The target is an N-acetyltransferase from Lactobacillus.

Target sequence: MFTFYDPHQFFKEYDDNEQLIYHWSMDKIERTDGKVWAINHMFIAPNQNKEAVLDKNMALVMEFAKNTKLPIWPLDPLVVDYFQQHPEFHKVWYHRPAQATN

Starting nanobody binder, numbered sequentially along the chain: EVQLVESGGGLVQPGGSLRLSCAASGFTVSRYHTGWFRQAPGQEREFVALIFRSGGRTDYEDSAKGRFTISRDNAKNTVYLQMNSLKPEDTGVYFCAALLRRPGDFPVRWYWGQGTQVTVSS

The predicted pose of the binder on its target:
């Protein structure tokens, strides 16, 4: 059962042929300035529409950020790239890197 | 089969230095995010430093920036934490951690070593 408050979140989906579409997880991690959601490795099957899978799952990530009032620490490169391309996520991006602006 | 074994902790005076080592087995350290967390008595385990899989990118907790350096020796399959300018608030058990997926349909999770005690006291 999905809840916003379980500190260990895992998501996966299979297609009608029982082939895995994606799986990913995130964990609540303690930082000095509070807790964050660390988005771990994200797998998306190579025959899937990567953008559509990311759009669906990142919408869920935003719901977590809003409902738990915790920022998001993306550890997976796909999520980092997504956050860079979608400015609405900059407001929840834990200590967003200044490299692109430096 | 996955093991993380920390060493190098000890008692040190404020301003001193320690180098922590994390010998890994059962996985290749360069293929996974690895890092260090610490836990003071009565506190939750908190993030200290991370070295990302491939590329060698690092990230640090603000309190560690400028004082601690995480590094990796791929030939020895070992992760290090060089801690300089140590303060009493750095006291705690330091855990090596890796972000792994066990075989099967299990989620990617943080796996921990047993920890090594660091005490900074005058």
């Amino acid at each position: 059962m999905f809840t916003f408050y379980d500190p260990h979140q895992f998501f996966k989906e299979y297609d009608d042929n029982e082939q895995l579409i994606y799986h990913w997880s995130m964990d609540k991690i303690e930082r000095t300035d509070g807790k964050v959601w660390a988005i771990n490795h994200m797998f998306i099957a190579p025959n899937q529409n990567k953008e559509a899978v990311l759009d669906k799952n990142m919408a869920l990530v935003m719901e977590f950020a809003k409902n738990t009032k915790l920022p998001i620490w993306p550890l997976d490169p796909l999520v980092v790239d997504y956050f860079q391309q979608h400015p609405e996520f900059h407001k929840v991006w834990y200590h967003r890197p200044a490299q692109a602006t430096n | 089969e996955v093991q993380l074994v920390e060493s190098g902790g000890g008692l040190v005076q404020p301003g001193g230095s320690l180098r922590l080592s994390c010998a890994a087995s059962g996985f290749t350290v360069s293929r996974y995010h690895t890092g260090w967390f610490r836990q003071a008595p009565g506190q939750e385990r908190e993030f200290v430093a991370l070295i990302f899989r491939s590329g060698g990118r690092t990230d640090y907790e603000d309190s560690a920036k400028g004082r601690f350096t995480i590094s990796r020796d791929n030939a020895k399959n070992t992760v290090y934490l060089q801690m300089n300018s140590l303060k009493p608030e750095d006291t705690g058990v330091y855990f090596c951690a890796a972000l792994l997926r066990r075989p099967g349909d299990f989620p990617v999770r943080w796996y921990w070593g047993q920890g090594t005690q660091v005490t900074v006291s005058s």

Every structure and binding outcome here is a computed prediction, and none has been measured in an assay.

## Round 1: p.Trp110Phe

Q: The starting design is the first template, the running best on which substitutions are made. Its Trp110, in CDR3, rests against target Ile29. Is p.Trp110Phe expected to increase affinity?

A: No, a decrease is expected, and the template stays. The variant cannot be placed reliably on the target, but the smaller ring may cover Ile29 less well.

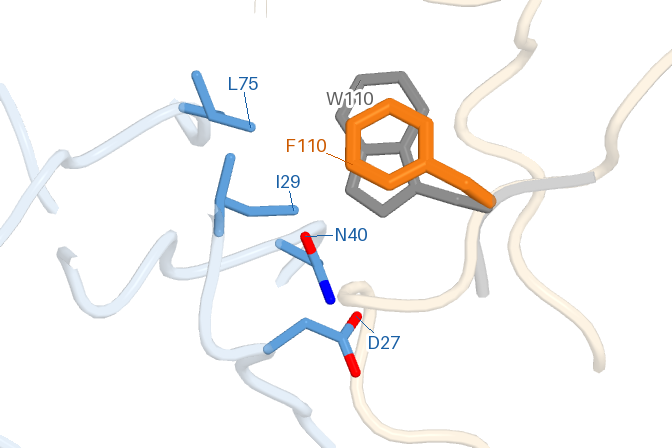
p.Trp110Phe overlaid on the template's pose, with the old side chain gray, the new one orange, and target Asp27, Ile29, Asn40 and Leu75 blue. In every panel, a dashed line is a polar contact in that particular model; a bond that most other predictions lack is treated as absent in the text.

## Round 2: p.Tyr32Thr

Q: Binder Tyr32, in CDR1, has no lasting contact with the target. What does p.Tyr32Thr do to predicted affinity?

A: Nothing meaningful, so the template keeps tyrosine. Threonine does not engage the target either, which probably explains the indifference.

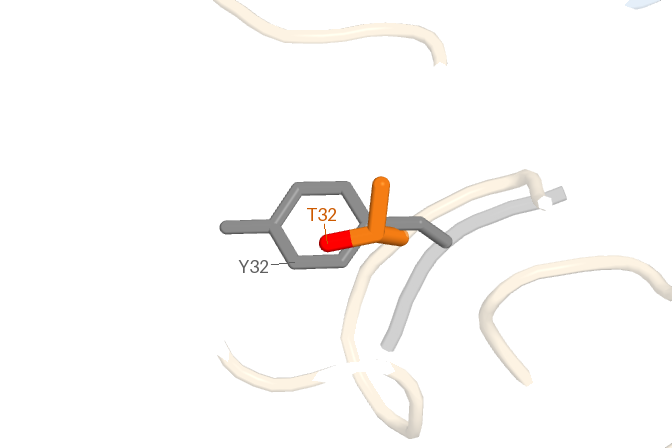
p.Tyr32Thr, with no target residue near enough to draw.

## Round 3: p.Pro107Thr

Q: Binder Pro107, in CDR3, lies against target Phe10. Is the p.Pro107Thr variant predicted to bind worse?

A: No, about equally, and proline stays. Threonine still meets Phe10. Binder Phe106 gains a backbone hydrogen bond to target His23, while binder Arg101 leaves His23 and binder Arg53 loses its hydrogen bond to target His41. These shifts may cancel out.

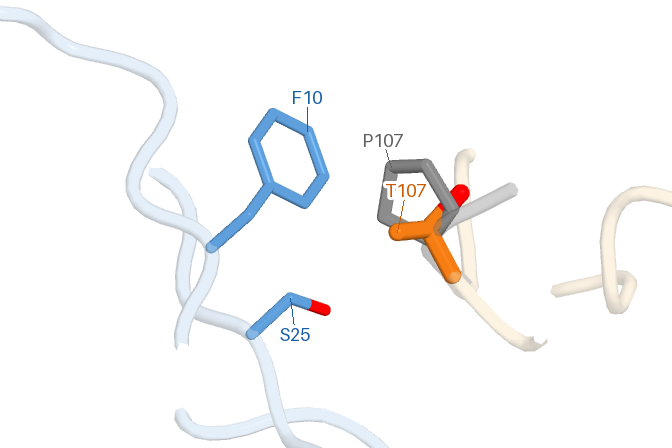
p.Pro107Thr beside target Phe10 and Ser25.

## Round 4: p.Leu99Thr

Q: Binder Leu99, in CDR3, sits against target Asn40. In the model, does p.Leu99Thr tighten or loosen the complex?

A: It loosens the modelled complex and is dropped. No dependable binding arrangement emerges. Threonine, shorter and more polar, may leave leucine's space partly empty.

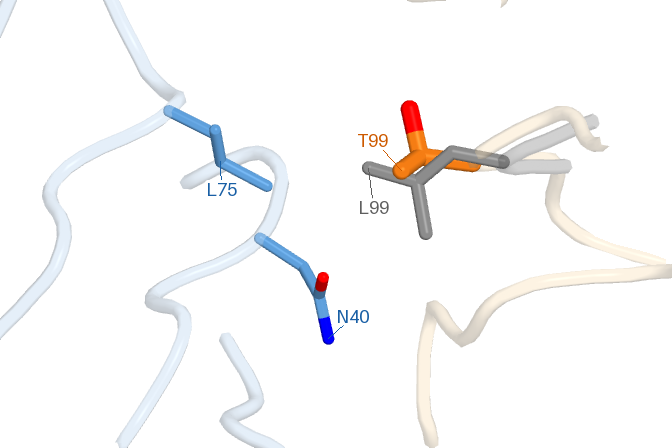
p.Leu99Thr near target Asn40 and Leu75.

## Round 5: p.His33Phe

Q: Binder His33, in CDR1, touches target Leu75 and hydrogen-bonds to its backbone. Does p.His33Phe improve complementarity at the modelled interface?

A: No, predicted binding worsens, and the template is unchanged. The new contacts are uncertain. Phenylalanine cannot make the hydrogen bond, and its larger ring may be awkward to fit here.

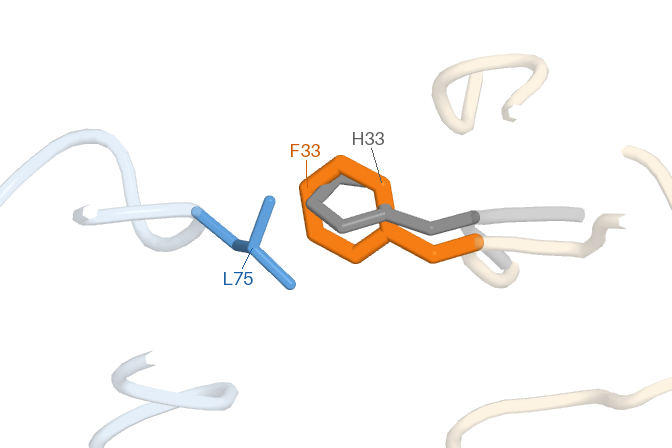
p.His33Phe beside target Leu75.

## Round 6: p.Leu99Phe

Q: What is the expected binding outcome of p.Leu99Phe, which puts an aromatic ring where the binder's leucine meets target Asn40?

A: Probably diminished binding, so leucine stays. The model finds no convincing placement for this variant. Since both threonine and phenylalanine fall short, the site may need leucine's particular size and shape.

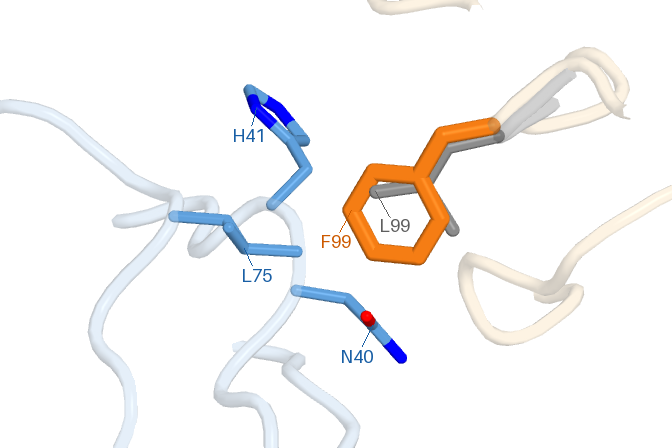
p.Leu99Phe overlaid on the template's pose, near target Asn40, His41 and Leu75.

## Round 7: p.Arg101Thr

Q: Binder Arg101, in CDR3, leans on target His23. Is p.Arg101Thr expected to increase affinity?

A: No, a decrease is expected, and the substitution is set aside. Without a trustworthy complex, the cause is unclear. Threonine branches close to the backbone and might alter the loop's shape.

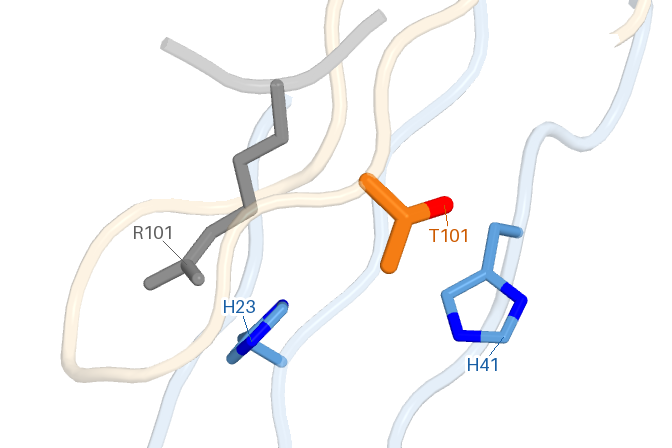
p.Arg101Thr near target His23 and His41.

## Round 8: p.Pro107His

Q: The template's Pro107 contacts target Phe10. What does p.Pro107His do to predicted affinity?

A: Predicted affinity holds steady, and the template stands. Histidine keeps the Phe10 contact, though binder Arg101 slips off target His23. Proline, threonine and histidine all reach Phe10, which may be enough in this template.

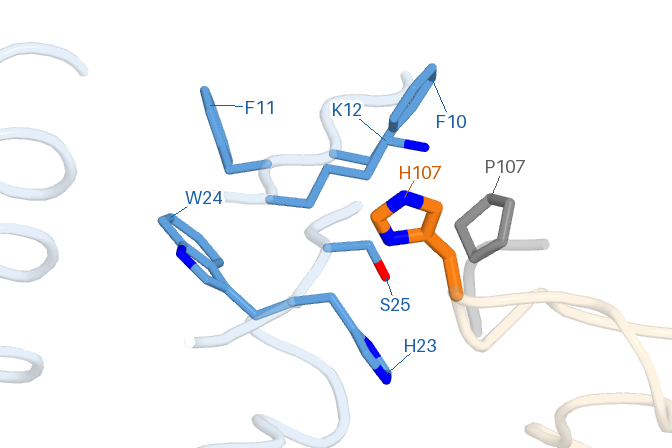
p.Pro107His among target Phe10, Phe11, Lys12, His23, Trp24 and Ser25.

## Round 9: p.Leu50Val, p.Leu99Ile and p.Trp110Ser

Q: Binder Leu50, in CDR2, touches target Trp73, while binder Leu99 and Trp110 meet target Asn40 and Ile29, respectively. Is a variant combining p.Leu50Val, p.Leu99Ile and p.Trp110Ser predicted to bind worse?

A: Yes, worse, and none is kept. Its position on the target is unresolved. Shrinking two nonpolar side chains and reshaping another plausibly spoils the packing, but the blame cannot be assigned to any one.

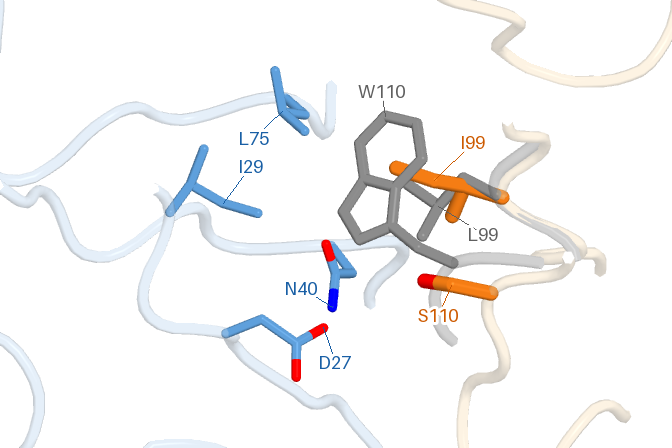
p.Trp110Ser and p.Leu99Ile overlaid on the template's pose, near target Asp27, Ile29, Asn40 and Leu75.

## Round 10: p.Phe52Leu

Q: Binder Phe52, in CDR2, presses against target Leu75. Does p.Phe52Leu tighten or loosen the computed complex?

A: It loosens the computed complex, so phenylalanine remains. The variant's contacts cannot be read with confidence. Leucine is also hydrophobic, which suggests that the ring's broad, flat face matters.

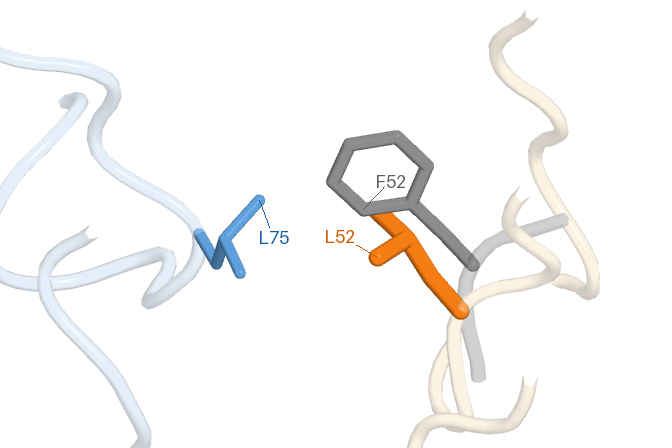
p.Phe52Leu beside target Leu75.

## Round 11: p.Val108Glu

Q: Binder Val108, in CDR3, touches target His41 and makes a backbone hydrogen bond to target Ser25. Does p.Val108Glu improve complementarity at the modelled interface?

A: Yes, predicted binding improves greatly, and this variant becomes the template. Glutamate preserves those contacts and adds a hydrogen bond to the His41 backbone. Binder Asp105 also settles against target Leu20, and binder Pro107 against target His23. The likely reason for the gain is that glutamate can reach a backbone NH and accept a hydrogen bond, which valine's side chain cannot do.

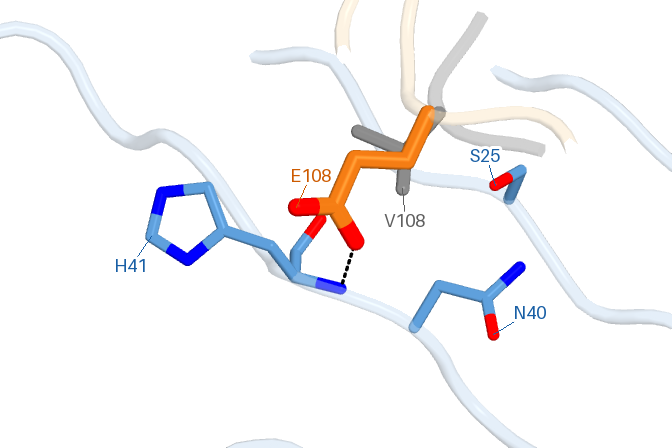
p.Val108Glu with target Ser25, Asn40 and His41.

## Round 12: p.His33Ile, p.Arg101Asn and p.Phe106Asp

Q: Binder His33 hydrogen-bonds to the backbone of target Leu75. In CDR3, Arg101 now only grazes target His23, and Phe106 brushes target Lys12 and His23. What is the expected outcome of combining p.His33Ile, p.Arg101Asn and p.Phe106Asp?

A: Probably improved binding, and all three enter the template. Asp106 forms a salt bridge with Lys12, Ile33 only skims Leu75, and Asn101 has no stable target partner. Binder Leu50 gains contact with Leu75, while binder Asp59 loses its hydrogen bond to target Trp73 and binder Pro107 leaves target Ser25.

The new charge pair is a plausible cause, although no variant isolates it. Evidently neither the His33 hydrogen bond nor Arg101 is indispensable in this setting.

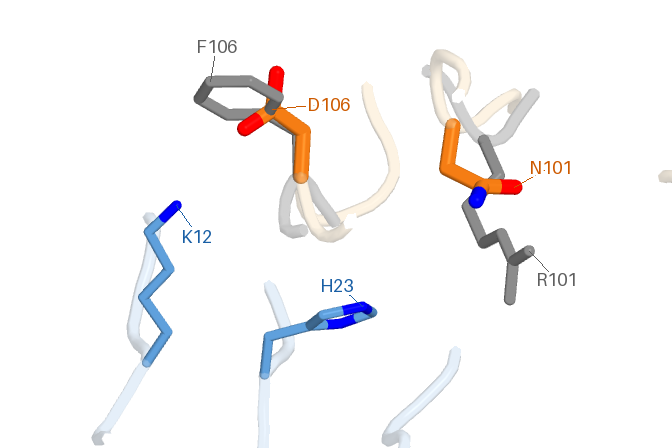
p.Phe106Asp and p.Arg101Asn near target Lys12 and His23.

## Round 13: p.Arg109Tyr

Q: Binder Arg109, in CDR3, lies against target Phe10. Is p.Arg109Tyr expected to increase affinity?

A: No, a decrease is expected, and arginine stays. Tyrosine also touches Phe10, so the contacts do not explain the loss. Arginine's charge or flexibility may suit this spot better.

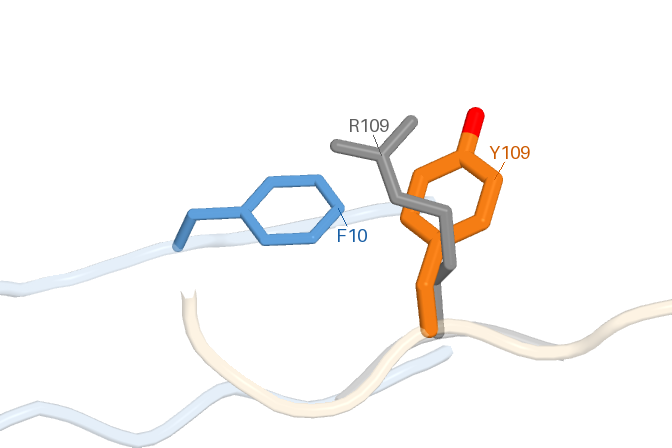
p.Arg109Tyr beside target Phe10.

## Round 14: p.Gly104Glu

Q: Binder Gly104, in CDR3, makes no consistent contact with the target. What does p.Gly104Glu do to predicted affinity?

A: It raises it, and Glu104 joins the template. The glutamate itself hardly reaches target His23, but binder Asp105 gains a backbone hydrogen bond to target Lys12, and binder Pro107 returns to target Ser25. The benefit may be indirect: replacing a flexible glycine can steady a loop and position its neighbors.

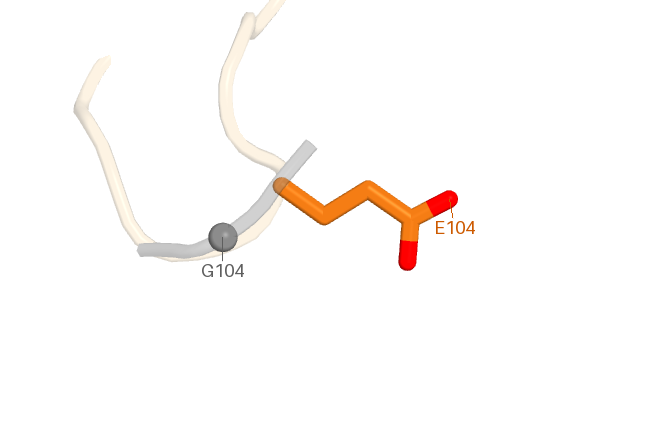
p.Gly104Glu, with no target residue within drawing range.

## Round 15: p.Arg53Ala, p.Asp106Phe and p.Pro107Ser

Q: Binder Arg53, in CDR2, touches target His41. In CDR3, Asp106 pairs with target Lys12, and Pro107 nestles among target Phe10, His23, Trp24 and Ser25. Is a variant with p.Arg53Ala, p.Asp106Phe and p.Pro107Ser predicted to bind worse?

A: Yes, far worse, and the template is retained. Ala53 loses His41, Phe106 trades the salt bridge for contact with His23, and Ser107 keeps only Phe10. Binder Asp105 loses its backbone bond to Lys12, and binder Arg109 moves from Phe10 to target His8. These losses probably add up, though their shares are unknown.

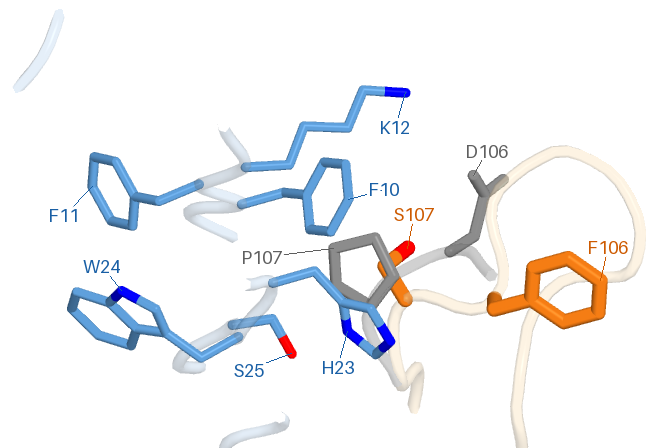
p.Pro107Ser and p.Asp106Phe among target Phe10, Phe11, Lys12, His23, Trp24 and Ser25.

## Round 16: p.Asp106Phe, p.Pro107Ser and p.Glu108Ile

Q: Binder Asp106 and Pro107 start with those same partners, while binder Glu108 hydrogen-bonds to target Ser25 and His41. Together, do p.Asp106Phe, p.Pro107Ser and p.Glu108Ile tighten or loosen the modelled complex?

A: They loosen it greatly, and none is carried forward. Phe106 meets target Leu20 and His23, with a backbone hydrogen bond to the latter, while Ser107 disengages. Ile108 touches His23 and His41 and keeps the Ser25 bond. The new packing apparently cannot make up for what is lost, including the salt bridge, the His41 hydrogen bond and binder Asp105's backbone bond to target Lys12.

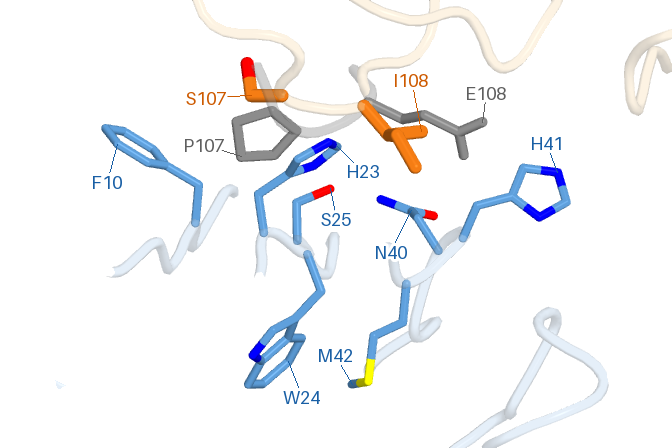
p.Glu108Ile and p.Pro107Ser near target Phe10, His23, Trp24, Ser25, Asn40, His41 and Met42.

## Round 17: p.Glu108Leu

Q: Binder Glu108 lies against target His41, bonds to its backbone, and makes a backbone bond to target Ser25. Does p.Glu108Leu alone improve complementarity at the modelled interface?

A: No, predicted binding worsens sharply, and glutamate stays. Leucine retains the Ser25 bond and still touches His41, but its side chain cannot hydrogen-bond. Binder Asp105 loses its bond to target Lys12, and binder Trp110 parts from target Ile29. Valine and leucine both trail glutamate widely, suggesting that its carboxylate anchors the loop.

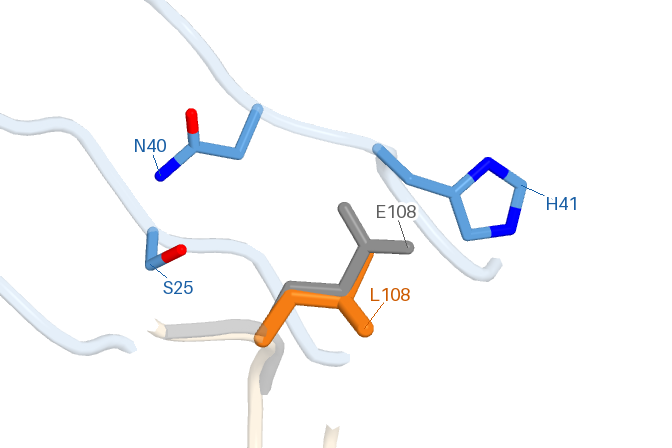
p.Glu108Leu with target Ser25, Asn40 and His41.

## What the predictions favor

The best design is the template from round 14, predicted to bind far better than the start. It carries p.His33Ile, p.Arg101Asn, p.Gly104Glu, p.Phe106Asp and p.Val108Glu.

Final sequence: EVQLVESGGGLVQPGGSLRLSCAASGFTVSRYITGWFRQAPGQEREFVALIFRSGGRTDYEDSAKGRFTISRDNAKNTVYLQMNSLKPEDTGVYFCAALLNRPEDDPERWYWGQGTQVTVSS

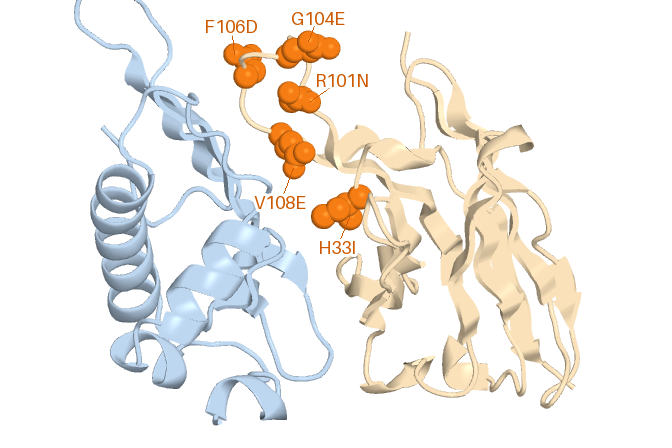
The whole final complex, with the target pale blue, the binder pale orange and the side chains that differ from the start as orange spheres.

The predictions favor a CDR3 with well-placed acidic side chains. The clearest case is Glu108, bonded to the backbone of target His41. Glu104 helps, perhaps by shaping the loop, and Asp106 pairs with target Lys12, though its value is seen only in combinations. Binder Pro107 fits among target Phe10, His23, Trp24 and Ser25, and binder Arg109 is preferred over tyrosine beside Phe10.

Around these, the predictions favor closely fitted nonpolar side chains on the binder: Trp110 against target Asp27 and Ile29, Leu99 against target Asn40, and Phe52 against target Leu75. Binder Leu50 covers target Trp73 and Leu75, and binder Arg53 meets target His41. The framework contributes contacts that no round probes, with Phe37, Glu46 and Phe47 along target Ile29 to Arg31, and Glu61 in a salt bridge with target Arg31.

The changes to avoid, by these predictions, are a nonpolar side chain at binder position 108, smaller ones at 52 or 110, threonine or phenylalanine at 99, phenylalanine at 33, threonine at 101, and combinations that give up Asp106 and Pro107 together.